# A helical minibinder against a glyoxalase-family protein

The binder covered a patch of the target, a glyoxalase/fosfomycin resistance/dioxygenase domain-containing protein, where an exposed tryptophan on a helix lay near a second helix and its adjoining loop. All structures were computed, and the effect of each replacement was inferred from the modelled complex rather than measured.

Target sequence: MSKPETVDEKQAAPMAPFHLAVPVHSMKEAKHFYGTILALQEGHGTTQYQIYNMWGHQLVIHDAGPTYRCLDLPVAHDEIPMPHFGVCLSVPEFQWLAKHLTTQRVTFHIKPHVRYEGTHGEQWKMFLKDPSGNNLEFKALRDATKLLAKYDV

Starting binder, 71 residues: SLTDRFSRREIRRLVNALIKFYESEAGKPLTRKQKRRVARLVVEALAELLRKGKNATLFRIYMYLVKKGFR

This is the structural model for those sequences.
């Protein structure tokens, strides 16, 4: 039986989940970071890898041995660490996550801050490192519909 | 069911993360009764999010606790 069109706005098609695998130097330390500090849901895993639910995307951590460390290759402006990965959040979730990470005593590589406050380009950003030095960026746009907008920032 | 999607360890991690968050906000430990209430509400939130087909994030669980009057 088909449902009326008036059910809770329109039924949006789910976006295809992004998939990323990253190396880690210690499965124990990485599982503490992703599973305990970030409290991410776990998928399948073995002694050599673990799947995490990263805000609906698939993140896989892979044992790369004890000498692996991510090497930063900062882009030219403002010491942004490369490579990095992460999620674009709502502003309320970003702000709450920043507070949660503070209560977990996470050291931020770049502390939570806002850029272009009060403008249509307003965005929040923070960077942190996992135990292997892999860079995570969480960001939030004031207007989430502007994810792909072209504007002067 | 809930345990098909979340192990008991994962539920404990979520509960502990929220307890730590609230203890930081309060500047003091939660009582045993408060901790039990957090645990019950986390399970409720997960079940609600699963029923709605919504991705369970720590923030959404926190917002459920706020909605239920836990501060």
């Amino acid at each position: 039986m088909s449902k009326p069109e008036t059910v809770d706005e329109k039924q949006a098609a789910p976006m295809a989940p992004f998939h990323l695998a990253v190396p880690v130097h210690s499965m124990k330390e990485a599982k503490h970071f992703y599973g305990t500090i970030l409290a991410l849901q776990e998928g399948h895993g073995t002694t050599q890898y673990q799947i995490y639910n990263m805000w609906g995307h698939q993140l896989v951590i892979h044992d790369a041995g004890p000498t692996y460390r991510c090497l930063d290759l900062p882009v030219a402006h403002d010491e942004i660490p490369m490579p990095h990965f992460g999620v674009c959040l709502s502003v309320p979730e970003f702000q709450w996550l920043a507070k949660h990470l503070t209560t977990q005593r996470v050291t931020f590589h770049i502390k939570p801050h806002v850029r272009y406050e009060g403008t249509h380009g307003e965005q929040w950003k923070m960077f942190l490192k996992d135990p292997s030095g892999n860079n995570l960026e969480f960001k939030a746009l004031r207007d989430a519909t502007k994810l792909l907008a072209k504007y002067d920032v | 069911s809930l345990t098909d999607r979340f192990s008991r360890r994962e539920i404990r991690r979520l509960v502990n993360a929220l307890i730590k968050f609230y203890e930081s906000e309060a500047g003091k430990p939660l009582t045993r009764k408060q901790k039990r209430r957090v645990a019950r509400l986390v399970v409720e939130a997960l079940a609600e999010l699963l029923r709605k087909g919504k991705n369970a994030t720590l923030f959404r669980i926190y917002m459920y606790l706020v909605k239920k009057g836990f501060r």

Binder helices 1 and 3 met around target Trp96, while the binder's N-terminal end ran along target Ala39 to Glu42. Each mutant was compared with the parent sequence, meaning the best design up to that point.

## The loop from Ala39 to Glu42

For the E10S mutant, predicted binding persisted about unchanged. Glu10, in binder helix 1, had hydrogen-bonded to the backbone of target Glu42 while sitting near its like charge. Serine only grazed Glu42, so losing the bond may have offset relief from repulsion. Glu10 was retained.

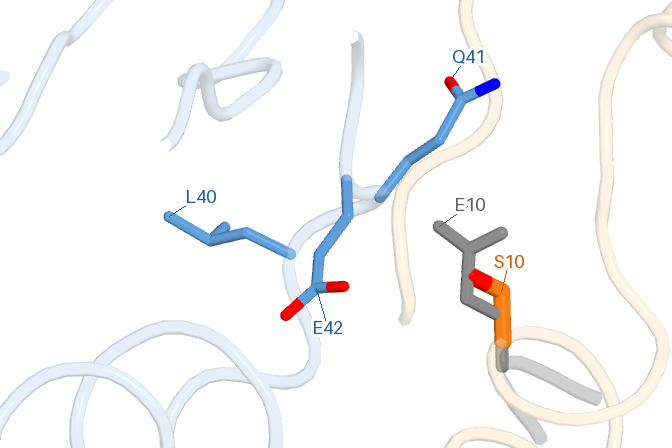
E10S beside target Leu40, Gln41 and Glu42, with the old side chain gray, the new one orange and target residues blue. Here and below, any dashes link polar atoms that lie close in one sampled model; some don't hold up in repeat predictions, and the text doesn't count them.

With L14F, the parent sequence remained the better predicted binder. Leu14 in helix 1 had scarcely reached target Ala39, whereas phenylalanine packed against it. The added contact did not explain the decline, though the ring may have been too bulky.

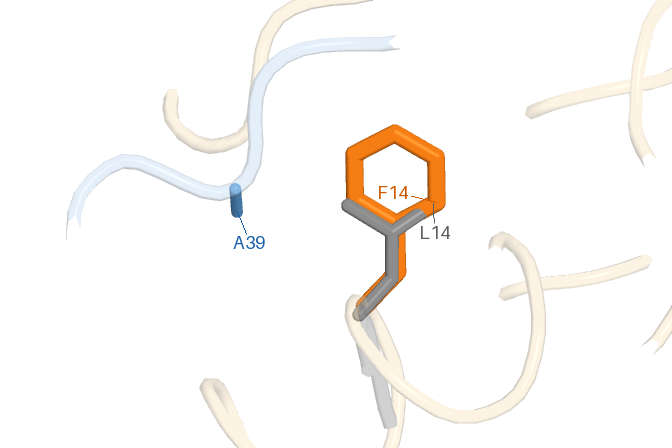
L14F beside target Ala39.

Binding was modelled for F6Y, and the replacement hurt it. Both rings, in the binder's N-terminal loop, rested on target Gln41, leaving the cost of the added hydroxyl unexplained.

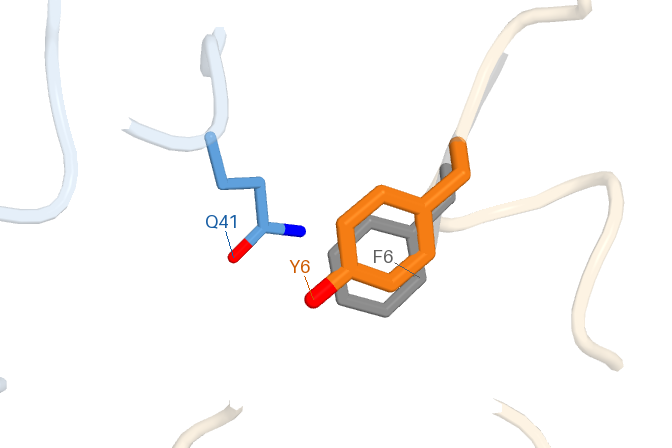
F6Y beside target Gln41.

## The helix bearing Trp96

For E25A, predicted binding deteriorated. Glu25 in helix 1 had lightly touched target Lys99, and alanine made no lasting contact. So faint an interaction offered little explanation.

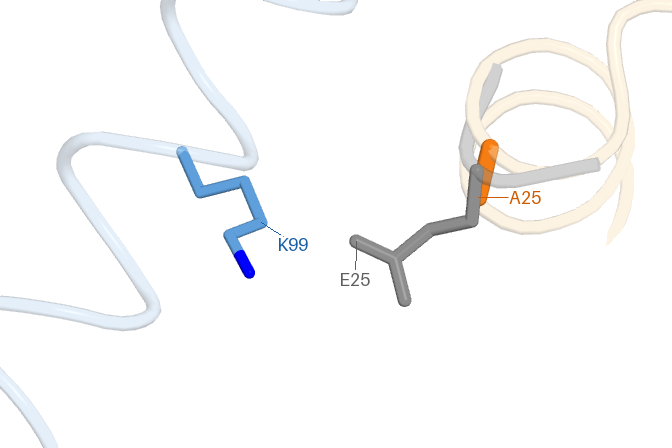
E25A near target Lys99.

L18Q left the parent sequence far ahead in predicted binding. Leu18 in helix 1 had packed against target Trp96, and the mutant could not be placed reliably. A polar amide was probably a poor partner for the indole ring.

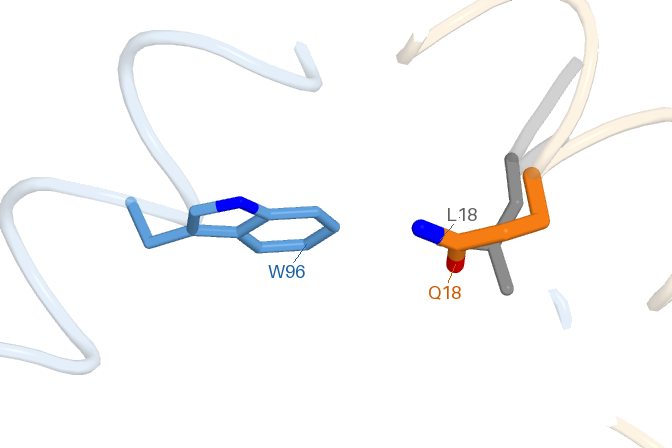
L18Q near target Trp96, with the mutant laid onto the parent's pose.

F59Y helped predicted binding, and this mutant became the parent sequence. Tyrosine in helix 3 kept phenylalanine's packing against target Pro92, Glu93 and Trp96, while binder Leu58 gained contact with target Ala39. The hydroxyl may have suited the polar surroundings of Glu93, although no new hydrogen bond to it appeared.

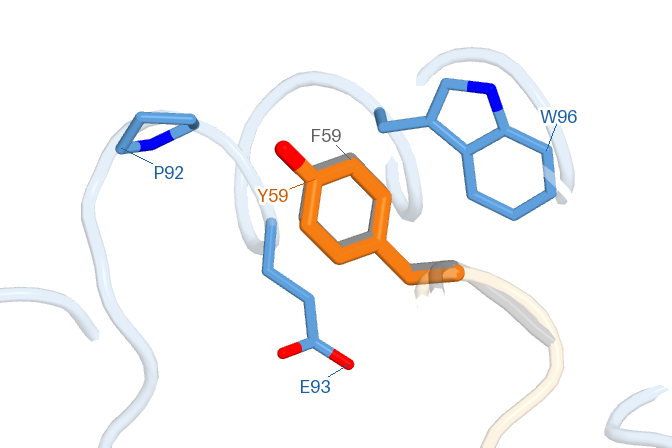
F59Y beside target Pro92, Glu93 and Trp96.

For F21R with L58F, predicted binding deteriorated sharply. Phe21 in helix 1 had covered target Trp96, Lys99 and His100; arginine kept only the Trp96 packing and brought its positive charge near Lys99. Phe58 in helix 3 retained leucine's partners, but binder Leu18 lost target Trp96 and binder Ser24 lost target Thr103. Repulsion and crowding were both plausible, and their effects could not be separated.

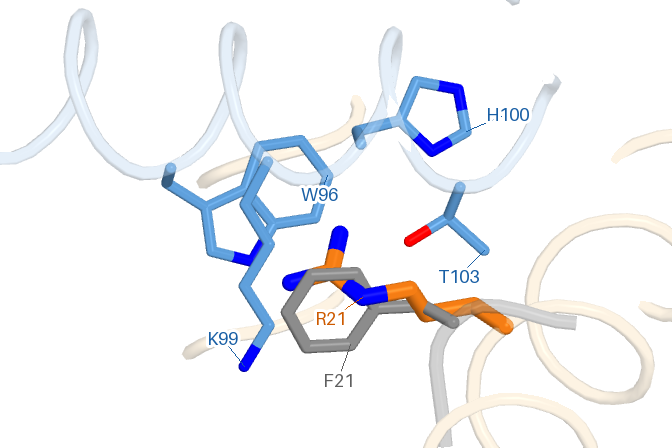
F21R beside target Trp96, Lys99, His100 and Thr103.

## The polar edges

When E10S was made in the Tyr59 background, the parent sequence was the better predicted binder. Serine again gave up the backbone hydrogen bond and packing at target Glu42. These contacts did not reveal why a previously neutral replacement now carried a cost.

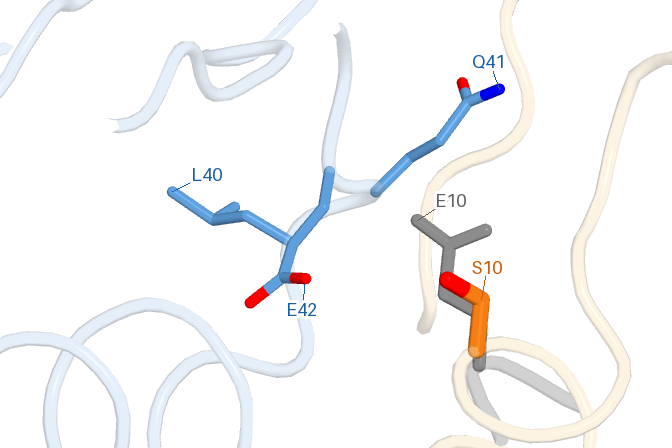
E10S in the Tyr59 background, beside target Leu40, Gln41 and Glu42.

E25H neither helped nor hurt modelled binding appreciably and was not kept. In this parent, binder Glu25 formed a salt bridge with target Lys99. Histidine had no stable target contact, while binder Thr57 gained a hydrogen bond to target Glu93. The bridge therefore seemed dispensable, despite the earlier result with alanine.

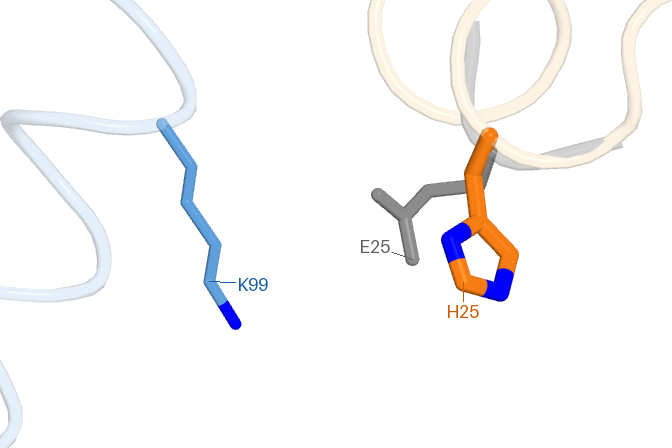
E25H near target Lys99.

For T57N, predicted binding stayed about the same, and threonine was retained. Thr57, in the loop before helix 3, had packed against target Trp55, whereas asparagine only brushed Trp55 and Glu93. A new hydrogen bond from binder Ser24 to target Thr103 may have compensated.

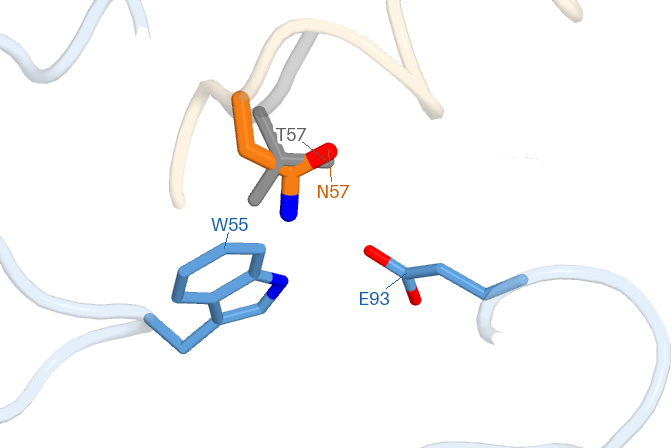
T57N beside target Trp55 and Glu93.

With R9Q and E10H together, the parent sequence was outperformed in predicted binding, and both replacements were carried forward. Arg9 in helix 1 had held no lasting contact in that parent, and glutamine just reached target Glu42. His10 traded glutamate's contacts with Glu42 for packing against target Leu40 and Gln41, and binder Arg13 gained a hydrogen bond to target Thr36. Removing a like charge while adding packing may have helped, but neither replacement was tested alone.

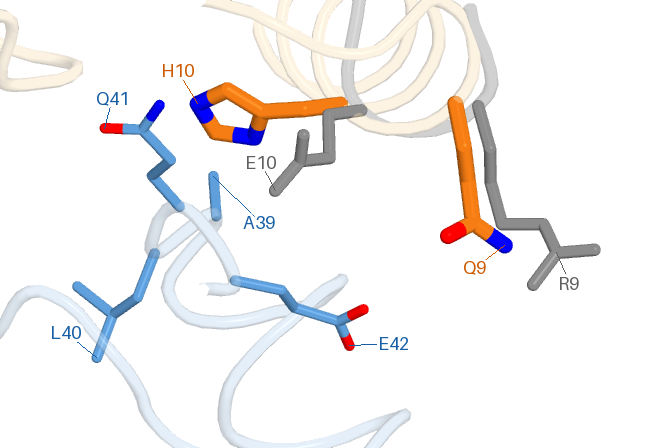
E10H and R9Q beside target Ala39, Leu40, Gln41 and Glu42.

## Helix 3 and the N-terminal contacts

L58R with Y59E hurt predicted binding severely, and no dependable pose emerged. Binder Leu58 had packed against target Ala39, Trp96 and His100, and binder Tyr59 against Pro92, Glu93 and Trp96. The pair would have put charges into a largely hydrophobic contact, with Glu59 near the target's acidic Glu93. Either could have been responsible.

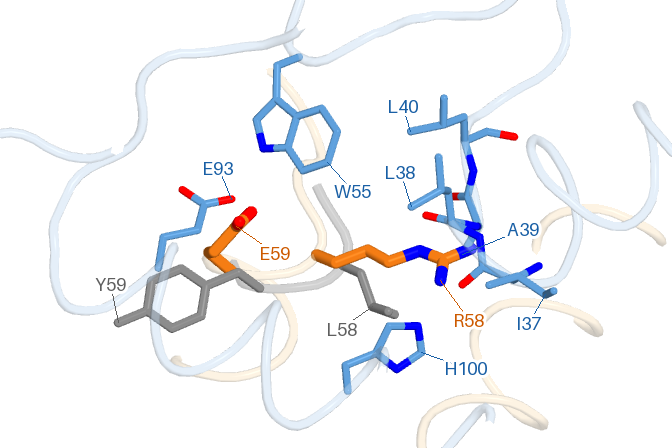
Y59E and L58R laid onto the parent's pose, near target residues including Ala39, Trp55, Glu93 and His100.

For F6N, predicted binding deteriorated. Asparagine exchanged the ring's packing on target Gln41 for a hydrogen bond to the backbone of Glu42. Binder Arg5, His10 and Arg13 also lost contacts with target Gln41, Leu40 and Thr36, respectively. Together with F6Y, this suggested that a wholly nonpolar ring suited the position.

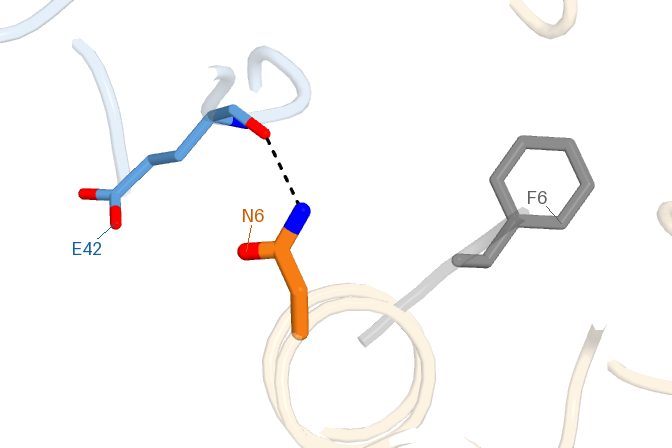
F6N beside target Glu42, with the parent laid onto the mutant's pose.

R13H left the parent sequence the better predicted binder by a wide margin, and the mutant's placement was uncertain. Arg13 in helix 1 had packed against target Gly35, hydrogen-bonded to Thr36 and formed a salt bridge with Glu42. Histidine, shorter and mostly uncharged, probably could not span these partners.

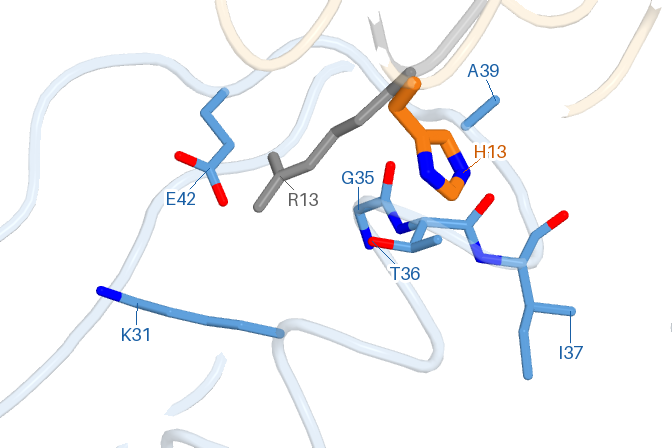
R13H laid onto the parent's pose, near target residues including Gly35, Thr36 and Glu42.

## The helical faces between Ala39 and His100

H10L with A17L greatly hurt modelled binding. Binder Leu10 kept target Gln41 but lost Leu40. Ala17 in helix 1 had only skimmed target His100 and Gln104, whereas leucine packed against Ala39 and His100. The extra bulk may have disturbed the fit, but its effect could not be distinguished from the loss of His10.

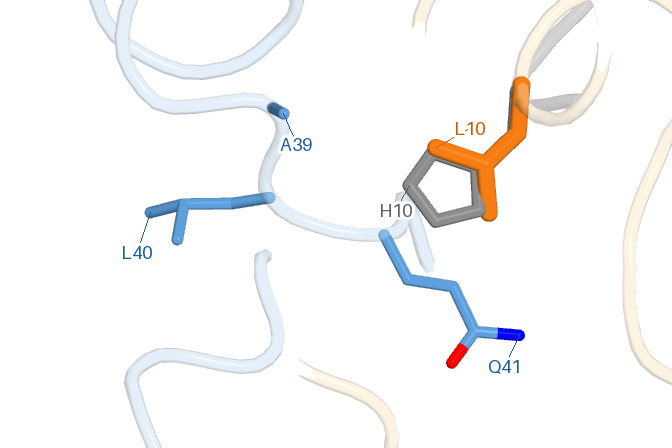
H10L beside target Ala39, Leu40 and Gln41.

For L58Y, predicted binding fell steeply. Tyrosine still met target Ala39, Trp96 and His100, but binder His10, Arg13 and Leu18 lost their respective contacts with target Leu40, Thr36 and Trp96. The larger ring probably shifted helix 1, consistent with the loss of Leu18 packing in the mutant containing Phe58.

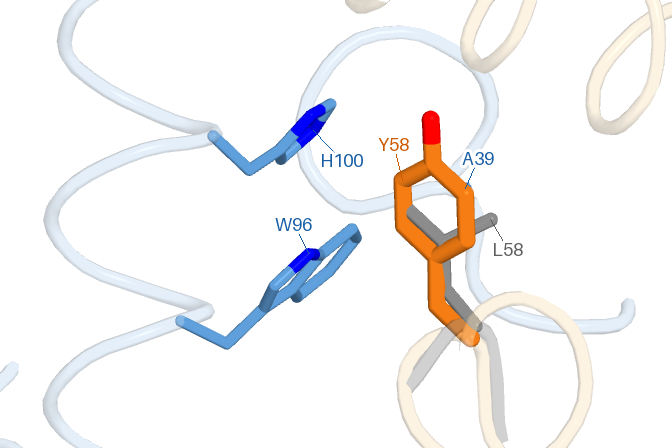
L58Y beside target Ala39, Trp96 and His100.

With Y62T, the parent sequence remained the better predicted binder. Threonine in helix 3 still touched target Trp96, as tyrosine had, but binder Leu18 lost Trp96 and binder Thr57 lost target Trp55. The aromatic ring may have supported the surrounding packing.

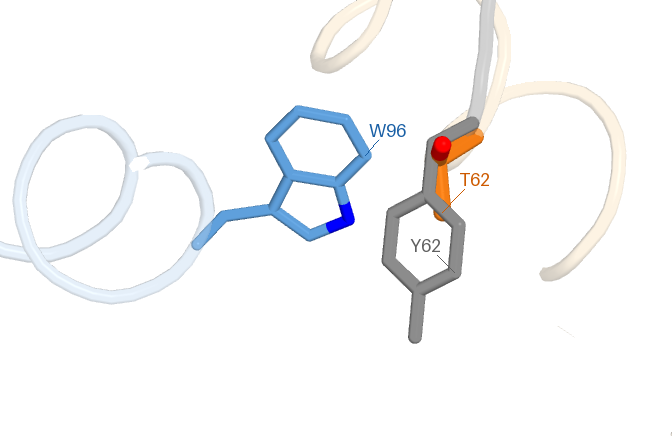
Y62T beside target Trp96.

## Helix 2

A47G made little difference to predicted binding and was not adopted. Neither residue at this binder position had a persistent target contact, and glycine's tendency to weaken helices had no evident effect.

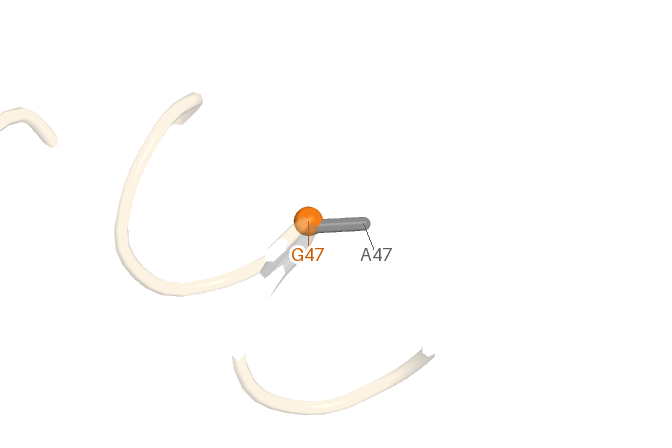
A47G, with no target residue close enough to be drawn.

## What the target favored

The best design carried R9Q, E10H and F59Y. Its predicted binding was far better than that of the starting binder, and its interface was modelled with confidence.

Final sequence: SLTDRFSRQHIRRLVNALIKFYESEAGKPLTRKQKRRVARLVVEALAELLRKGKNATLYRIYMYLVKKGFR

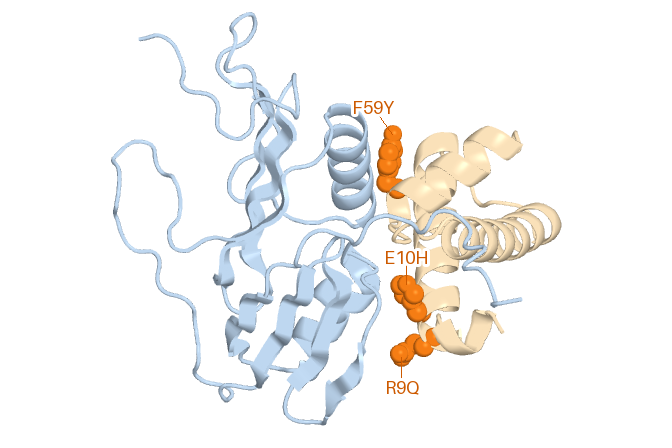
The final complex, with the target pale blue, the binder pale orange and the side chains that differ from the start shown as orange spheres.

The predictions favored a close hydrophobic fit around target Trp96, supplied by binder Leu18, Phe21, Leu58, Tyr59 and Tyr62. Leucine suited positions 18 and 58, and aromatic rings suited 21, 59 and 62, with tyrosine preferred over phenylalanine at 59.

Along target Gly35 to Glu42, they favored phenylalanine at binder position 6, a long, positively charged arginine at 13, and His10 in combination with Gln9. Binder positions 25, 47 and 57 tolerated some change, although alanine at 25 was unfavorable.

The predictions argued against glutamine at 18, added charges in the cluster around Trp96, and larger rings at 14 or 58. More contact at one position was no guarantee of better predicted binding, particularly when neighboring residues lost their hold on the target.